# Design review: an antibody Fv against a Cro/CI family regulator

The target, a Cro/CI family transcriptional regulator from Pseudomonadota: MNLLEYMKPLSREELEDFAARCKTSAGQIKQVAYGHRRASAALAIDIDRETKGAVSCDQLRPDIDWAYLRSRQPSAA

The starting Fv: VH: QVQLVQSGAEVKKPGASVKVSCKASGYTFTDNYIHWVRQAPGQGLEWMGYIDPEIDAAKYNEKFKGKATMTSDTSASTAYMELSSLRSDDTAVYYCARVDDTDDDRRVYWGQGTTVTVSS VL: DIVMTQSPSTLSASVGDRVTITCKASQSIHDVLAWYQQKPGKAPKLLISDADNLASGVPSRFSGSGSGTEFTLTISSLQPDDFATYFCQQEYQLPWTFGQGTKLEIK

Folding the sequences together gives this model.
Amino acid sequence: MNLLEYMKPLSREELEDFAARCKTSAGQIKQVAYGHRRASAALAIDIDRETKGAVSCDQLRPDIDWAYLRSRQPSAA
Amino acid sequence: QVQLVQSGAEVKKPGASVKVSCKASGYTFTDNYIHWVRQAPGQGLEWMGYIDPEIDAAKYNEKFKGKATMTSDTSASTAYMELSSLRSDDTAVYYCARVDDTDDDRRVYWGQGTTVTVSS
Amino acid sequence: DIVMTQSPSTLSASVGDRVTITCKASQSIHDVLAWYQQKPGKAPKLLISDADNLASGVPSRFSGSGSGTEFTLTISSLQPDDFATYFCQQEYQLPWTFGQGTKLEIK
């Protein structure tokens, strides 16, 4: 599922709520979803988490080596 | 005020190359993709791809892979599209565009177009 | 690729007429469809986004409807400034694709 497919069924209130959980605005979500702006790595992770993996960070940022990051288990911060 | 200003018209022979520029102003250049769209004479519009100016990386319509190369220069706030191995069917007007989408409004900013003519 | 098919290709009409242009997508695009107006020698101008969302500064005589695979652009009372070519565009899936256009001519 891509971000556009995820976003379109949402009401305006639901979209604003989703964007707030991703620490951004509904406008920024729309810009990324419609393919007019690149998601930051942080936003890609937030979207992946808040969609429970339905919209993956791999899809949003294919330039980032997520497989490498997943293969490394970081120590507690 | 957002503005996209393109380079002037070009007349080329088959086999040559051309590089079209699109200079952006009125916004932070790296904030949005720059799209390229062509229109052959008397024809409809074709999306060619976009450049992500933050990382200087392009996404191409498969039809134009190998024909078009999209790049950017952030120090000049300018996007470029180079067309290689020109043929007569590459004759078209080439537009750059920026889309700004908000909660309540979408705006599309177009360059004025660059006419590329390929003839013997 | 998602193919966008417009009808009619050419439409002759008079000032004051109600006109309707149809756009069909080869697969569902939800409501992710834009309508553009283009006059000779000019870049396209956005009229409608998301099938029915009128762009800022566009006269209210323009309206859009539809979802899924069938979409309509309507001009309720044609004005002299409206004689142009109209395109639909889907932004649901890359590559973004346009309809072949509808030329609206003065009768």

The site centres on the target loop G35, H36, R37 and R38 and the adjoining helix bearing G27, K30, Q31 and Y34. The heavy chain covers most of this surface, while the light chain also reaches target L4, E5 and K8.

Numbering runs sequentially along each chain rather than following an antibody scheme. All structures and binding effects here are computed, and none has been measured. Each candidate is built on and compared with the baseline, the best design so far.

## 1. Heavy-chain Y33Q + light-chain D50V

Heavy-chain Y33 in CDR-H1 lies along target G35 through R38, hydrogen-bonding to the loop's backbone. Light-chain D50 in CDR-L2 forms a salt bridge with target K8 and a hydrogen bond with Y34.

The pair is predicted to destabilize the complex severely and is dropped. No reliable pose emerges, so the new contacts and each mutation's share are unknown.

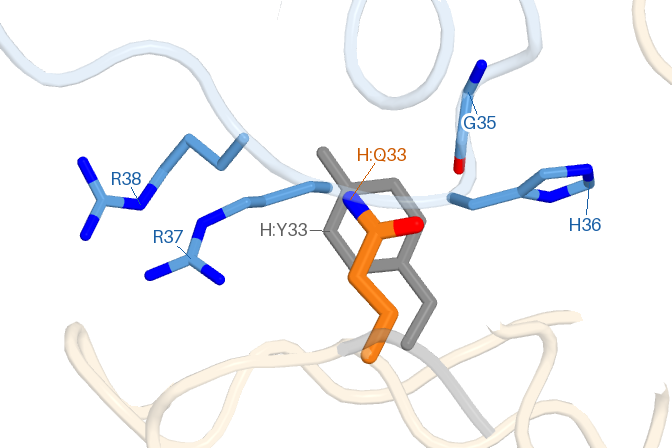
Heavy-chain Y33Q beside target G35 through R38, with the old side chain gray, the new one orange and target residues blue. Here and below, any dashes link polar atoms that lie close in one sampled model; the text counts only contacts that most of the models share.

## 2. Heavy-chain N32L

Heavy-chain N32 in CDR-H1 hydrogen-bonds to target R37 and the H36 backbone.

Predicted binding is essentially unchanged, and the baseline stays. Leucine rests against target R37, which may offset the lost hydrogen bonds.

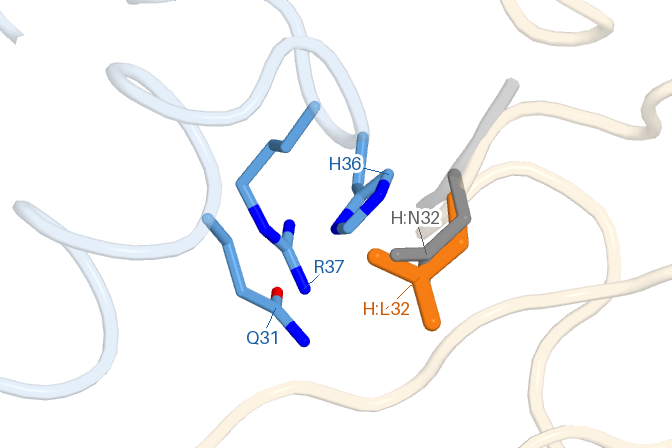
Heavy-chain N32L with target Q31, H36 and R37.

## 3. Light-chain H30I

Light-chain H30 in CDR-L1 only grazes target K8.

The modelled interface improves, making this the baseline. Isoleucine merely brushes target E5, so its own contacts do not explain the gain. Elsewhere, heavy-chain T102 settles against target G27 and Q31, while some other heavy-chain contacts lapse.

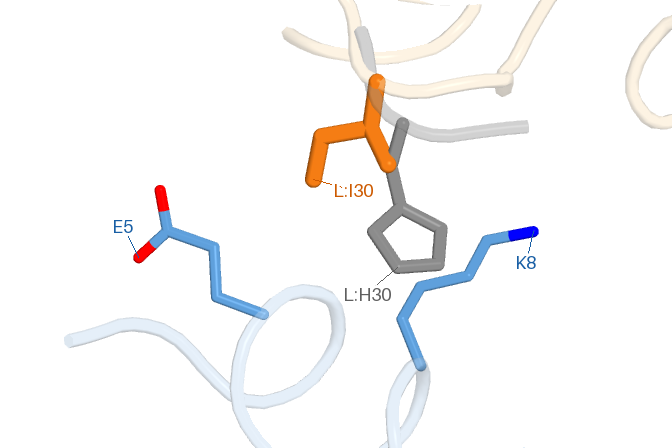
Light-chain H30I with target E5 and K8.

## 4. Heavy-chain D103G + heavy-chain R106N + light-chain E91D

In CDR-H3, the heavy-chain D103 backbone hydrogen-bonds to target K30, and heavy-chain R106 skims target Y34 and H36. Light-chain E91 in CDR-L3 hardly reaches target L4 and H36.

The combination is predicted to diminish binding and is not kept. Glycine preserves the backbone bond, and asparagine finds no lasting partner. Target H36 gains hydrogen bonds with light-chain D91 and heavy-chain D101 but loses heavy-chain H35 and light-chain W96, possibly a poor exchange.

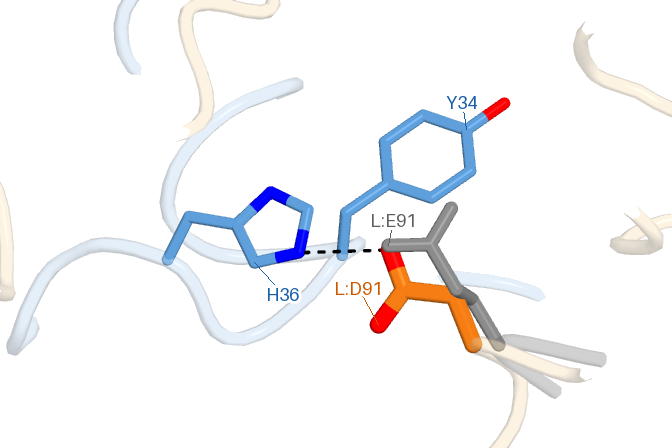
Light-chain E91D with target Y34 and H36.

## 5. Heavy-chain D100E + D101Y

Both positions lie in CDR-H3. Heavy-chain D100 grazes target Q31, while heavy-chain D101 touches target Y34 and bonds to Q31 through its own backbone.

This candidate is predicted to stabilize the complex, and both mutations carry forward. Glutamate remains peripheral, but tyrosine keeps the backbone bond and spreads across target G27, K30, Q31, Y34 and H36. Covering that patch plausibly drives the gain, although neither mutation is tested alone.

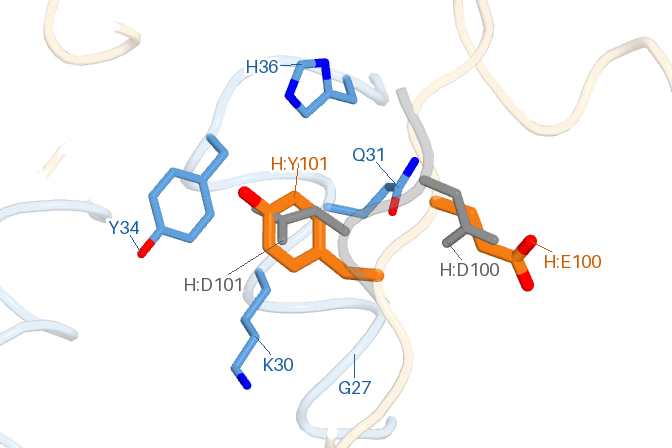
Heavy-chain D100E + D101Y with target G27, K30, Q31, Y34 and H36.

## 6. Heavy-chain Y33F

Heavy-chain Y33 lines the target loop, with its hydroxyl bonded to the R38 backbone.

The modelled interface holds level, and tyrosine stays. Phenylalanine retains the ring contacts and the backbone pairing with target H36, suggesting that the hydroxyl is dispensable.

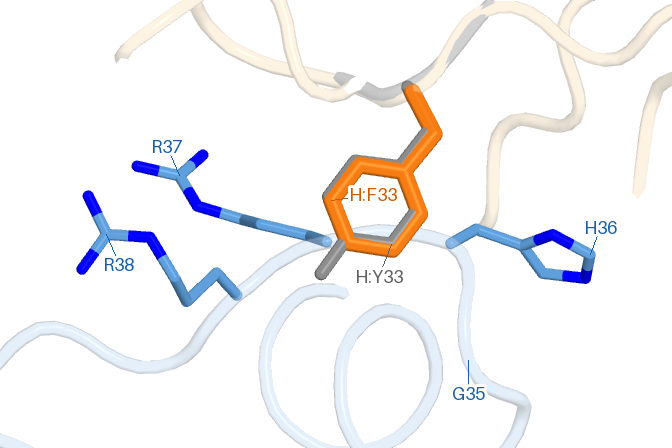
Heavy-chain Y33F with target G35 through R38.

## 7. Heavy-chain D52E + Y101R

Heavy-chain D52 in CDR-H2 forms a salt bridge with target R38, and heavy-chain Y101 covers the target helix and H36.

Predicted binding diminishes sharply, so the baseline stands. Glutamate keeps the bridge, but heavy-chain E54 loses its own to target R38. Arginine hydrogen-bonds to target Y34 while giving up G27 and H36. Positive charge near target K30, disturbance of the acidic pair, or both may be responsible.

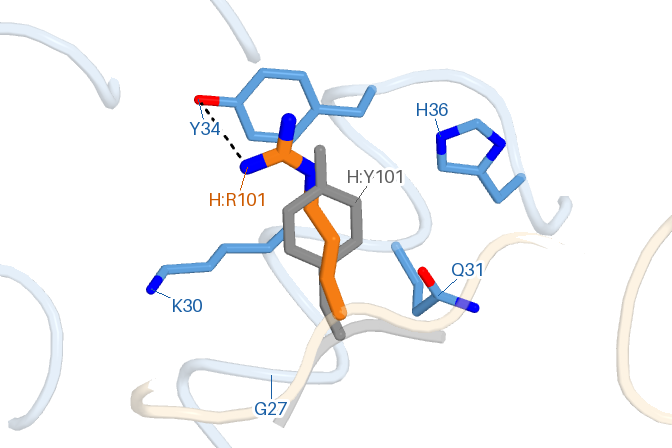
Heavy-chain Y101R with target G27, K30, Q31, Y34 and H36.

## 8. Heavy-chain E54D + heavy-chain Y101G + light-chain V32Q

Heavy-chain E54 in CDR-H2 pairs with target R38, heavy-chain Y101 spans the helix patch, and light-chain V32 in CDR-L1 touches target Y34.

The modelled interface deteriorates greatly, and nothing is kept. The shorter aspartate loses the salt bridge, glycine offers only a backbone bond to target H36, and glutamine meets target L4. Lost packing and lost charge pairing probably both contribute.

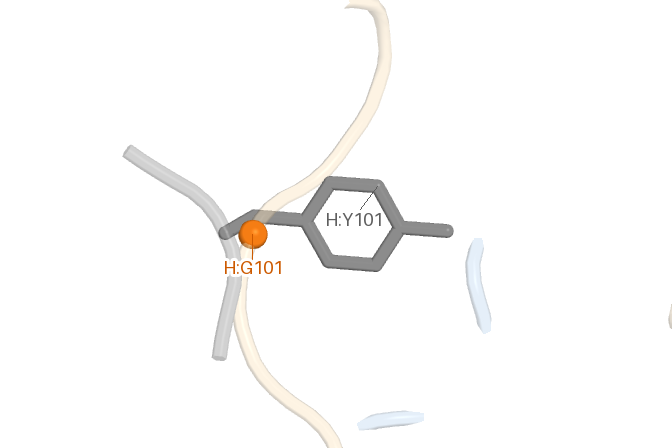
Heavy-chain Y101G, with the old binder laid onto the new pose and no target residue close enough to draw.

## 9. Heavy-chain D31E + Y101G + D104G

The backbone of heavy-chain D31 in CDR-H1 bonds to target R37. In CDR-H3, heavy-chain Y101 covers the helix patch and heavy-chain D104 pairs with target R12.

These mutations are predicted to destabilize the complex strongly and are discarded. Glutamate gains a salt bridge to target R37, but the glycines surrender the side-chain packing and the bridge to target R12. They may also make CDR-H3 too flexible.

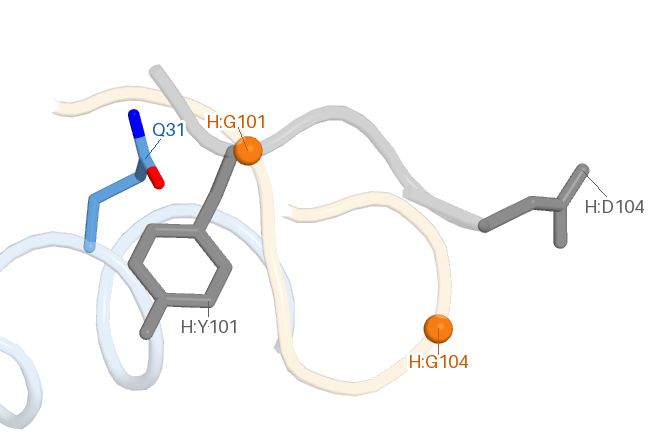
Heavy-chain Y101G + D104G near target Q31, with the old binder laid onto the new pose.

## 10. Heavy-chain V99T

Heavy-chain V99 in CDR-H3 sits against target H36, and its backbone bonds to target Q31.

Binding is predicted to stay about the same, and valine remains. Threonine keeps both contacts, probably because it has nearly the same branched shape.

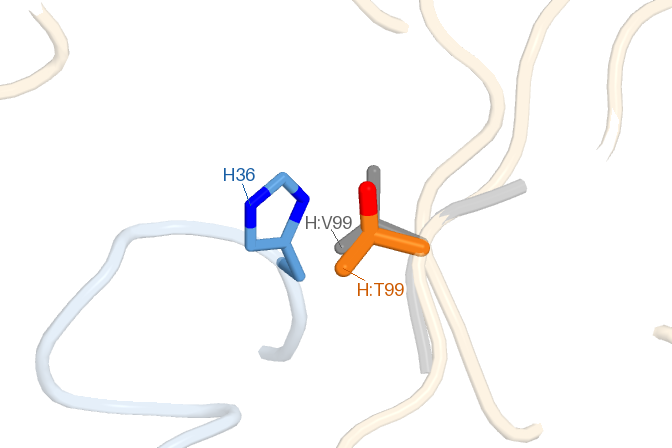
Heavy-chain V99T with target H36.

## 11. Heavy-chain H35A

Heavy-chain H35 in CDR-H1 hydrogen-bonds to target H36.

The mutation has no clear predicted effect and is not adopted. Alanine makes no persistent contact, so this hydrogen bond appears to contribute little by itself.

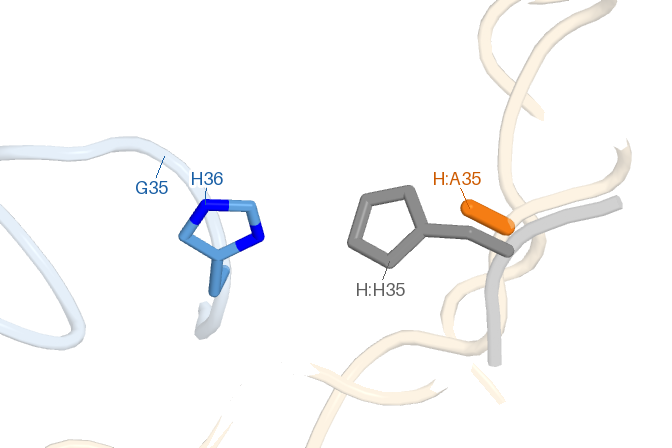
Heavy-chain H35A with target G35 and H36.

## 12. Heavy-chain Y33Q

Heavy-chain Y33, which runs along target G35 through R38, now becomes glutamine with no accompanying mutation.

A large deterioration of the modelled interface follows, and tyrosine stays. Glutamine touches only target H36, and heavy-chain D52 loses its bridge to target R38. Since phenylalanine is tolerated, the aromatic ring is probably what matters.

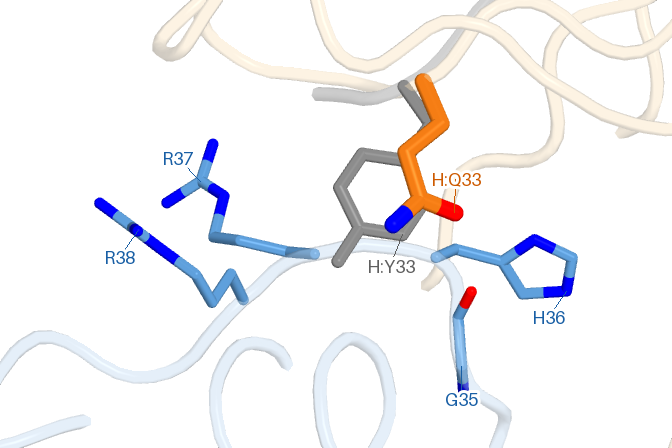
Heavy-chain Y33Q with target G35 through R38.

## 13. Heavy-chain D31E + Y50H + Y101I

Heavy-chain D31 bonds through its backbone to target R37, heavy-chain Y50 in CDR-H2 brushes target G35, and heavy-chain Y101 covers the helix patch.

The trio is predicted to boost binding and becomes the baseline. Glutamate and histidine repeat their predecessors' contacts, and isoleucine keeps all but target G27. Heavy-chain N32 trades its bond with target Q31 for bonds to H36 and R37. A compact hydrophobic residue may let neighbouring loops seat better, but no single mutation can be credited.

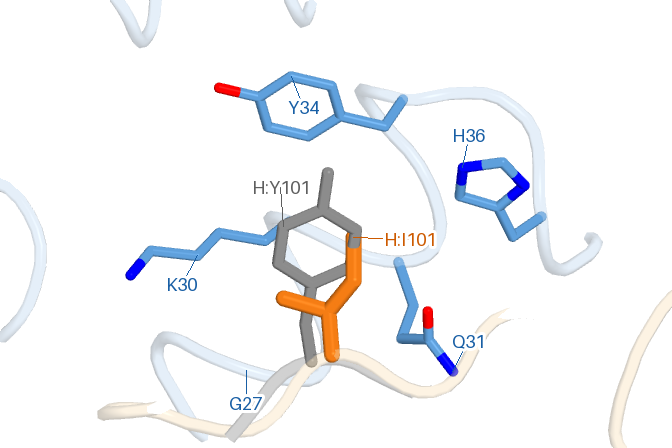
Heavy-chain Y101I with target G27, K30, Q31, Y34 and H36.

## 14. Heavy-chain E31T + V99Y

The heavy-chain E31 backbone bonds to target R37. Heavy-chain V99 touches target H36 and makes a backbone bond to Q31.

This pair is predicted to diminish binding greatly and is rejected. Both backbone bonds disappear, though tyrosine still meets target H36. Its bulk may push the loops out of place, but the threonine could also contribute.

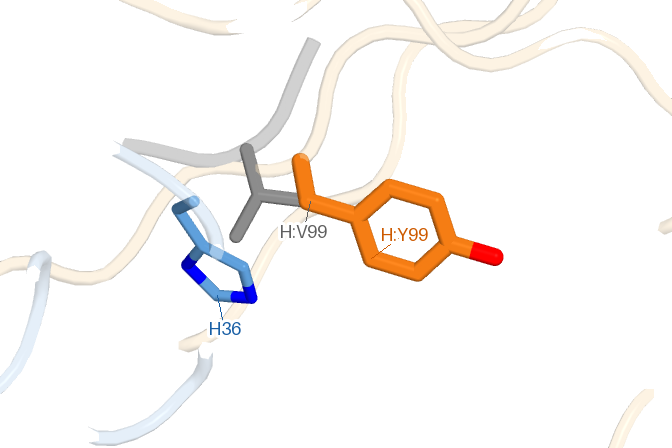
Heavy-chain V99Y with target H36.

## 15. Heavy-chain H50Y + heavy-chain I55L + light-chain W96L

In CDR-H2, heavy-chain H50 skims target G35 and heavy-chain I55 leans on target R38. Light-chain W96 in CDR-L3 contacts target G35 and H36.

The modelled interface is about as good as before, so the baseline holds. Heavy-chain L55 still meets target R38, whereas light-chain L96 disengages. A new bond from light-chain E91 to target H36 may compensate.

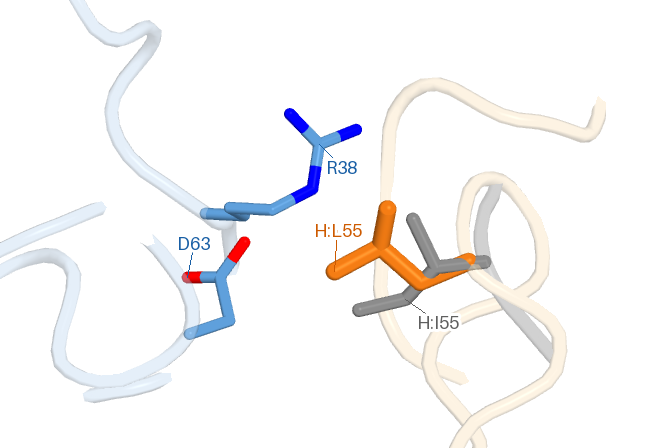
Heavy-chain I55L with target R38 and D63.

## The final design and what the target wants

Candidate 13 is the best overall, predicted to bind far better than the start. It carries heavy-chain D31E + Y50H + D100E + D101I and light-chain H30I.

Its sequence: VH: QVQLVQSGAEVKKPGASVKVSCKASGYTFTENYIHWVRQAPGQGLEWMGHIDPEIDAAKYNEKFKGKATMTSDTSASTAYMELSSLRSDDTAVYYCARVEITDDDRRVYWGQGTTVTVSS VL: DIVMTQSPSTLSASVGDRVTITCKASQSIIDVLAWYQQKPGKAPKLLISDADNLASGVPSRFSGSGSGTEFTLTISSLQPDDFATYFCQQEYQLPWTFGQGTKLEIK

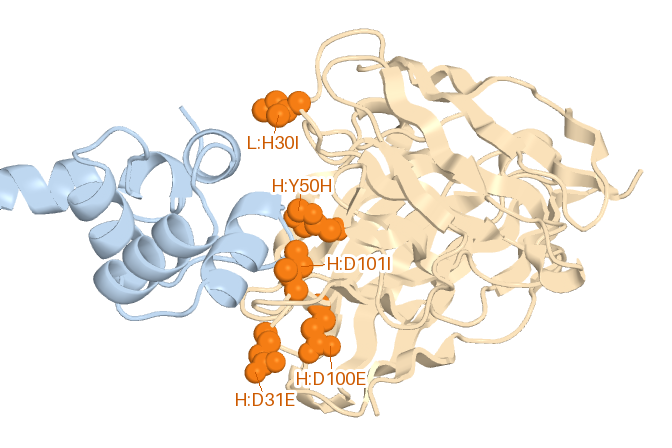
The final complex, with the target pale blue, the binder pale orange and side chains that differ from the start as orange spheres.

The predictions most clearly favor an aromatic ring at heavy-chain 33, tyrosine or phenylalanine, along the target loop. They also favor a hydrophobic residue such as isoleucine or tyrosine at heavy-chain 101, over target K30, Q31, Y34 and H36, although that evidence comes entirely from combined mutations. Heavy-chain 99 suits a small branched side chain, valine or threonine.

Around this core, the best model pairs acids with the target's basic residues: heavy-chain D52 and E54 with target R38, heavy-chain D104 with target R12, and light-chain D31 and D50 with target K8. None of these is tested alone. The side-chain hydrogen bonds of heavy-chain N32 and H35 each look replaceable.

The predictions argue against glutamine at heavy-chain 33 and, less directly, against glycine or arginine at heavy-chain 101, a bulky ring at heavy-chain 99, and changing the length of the acids that flank target R38.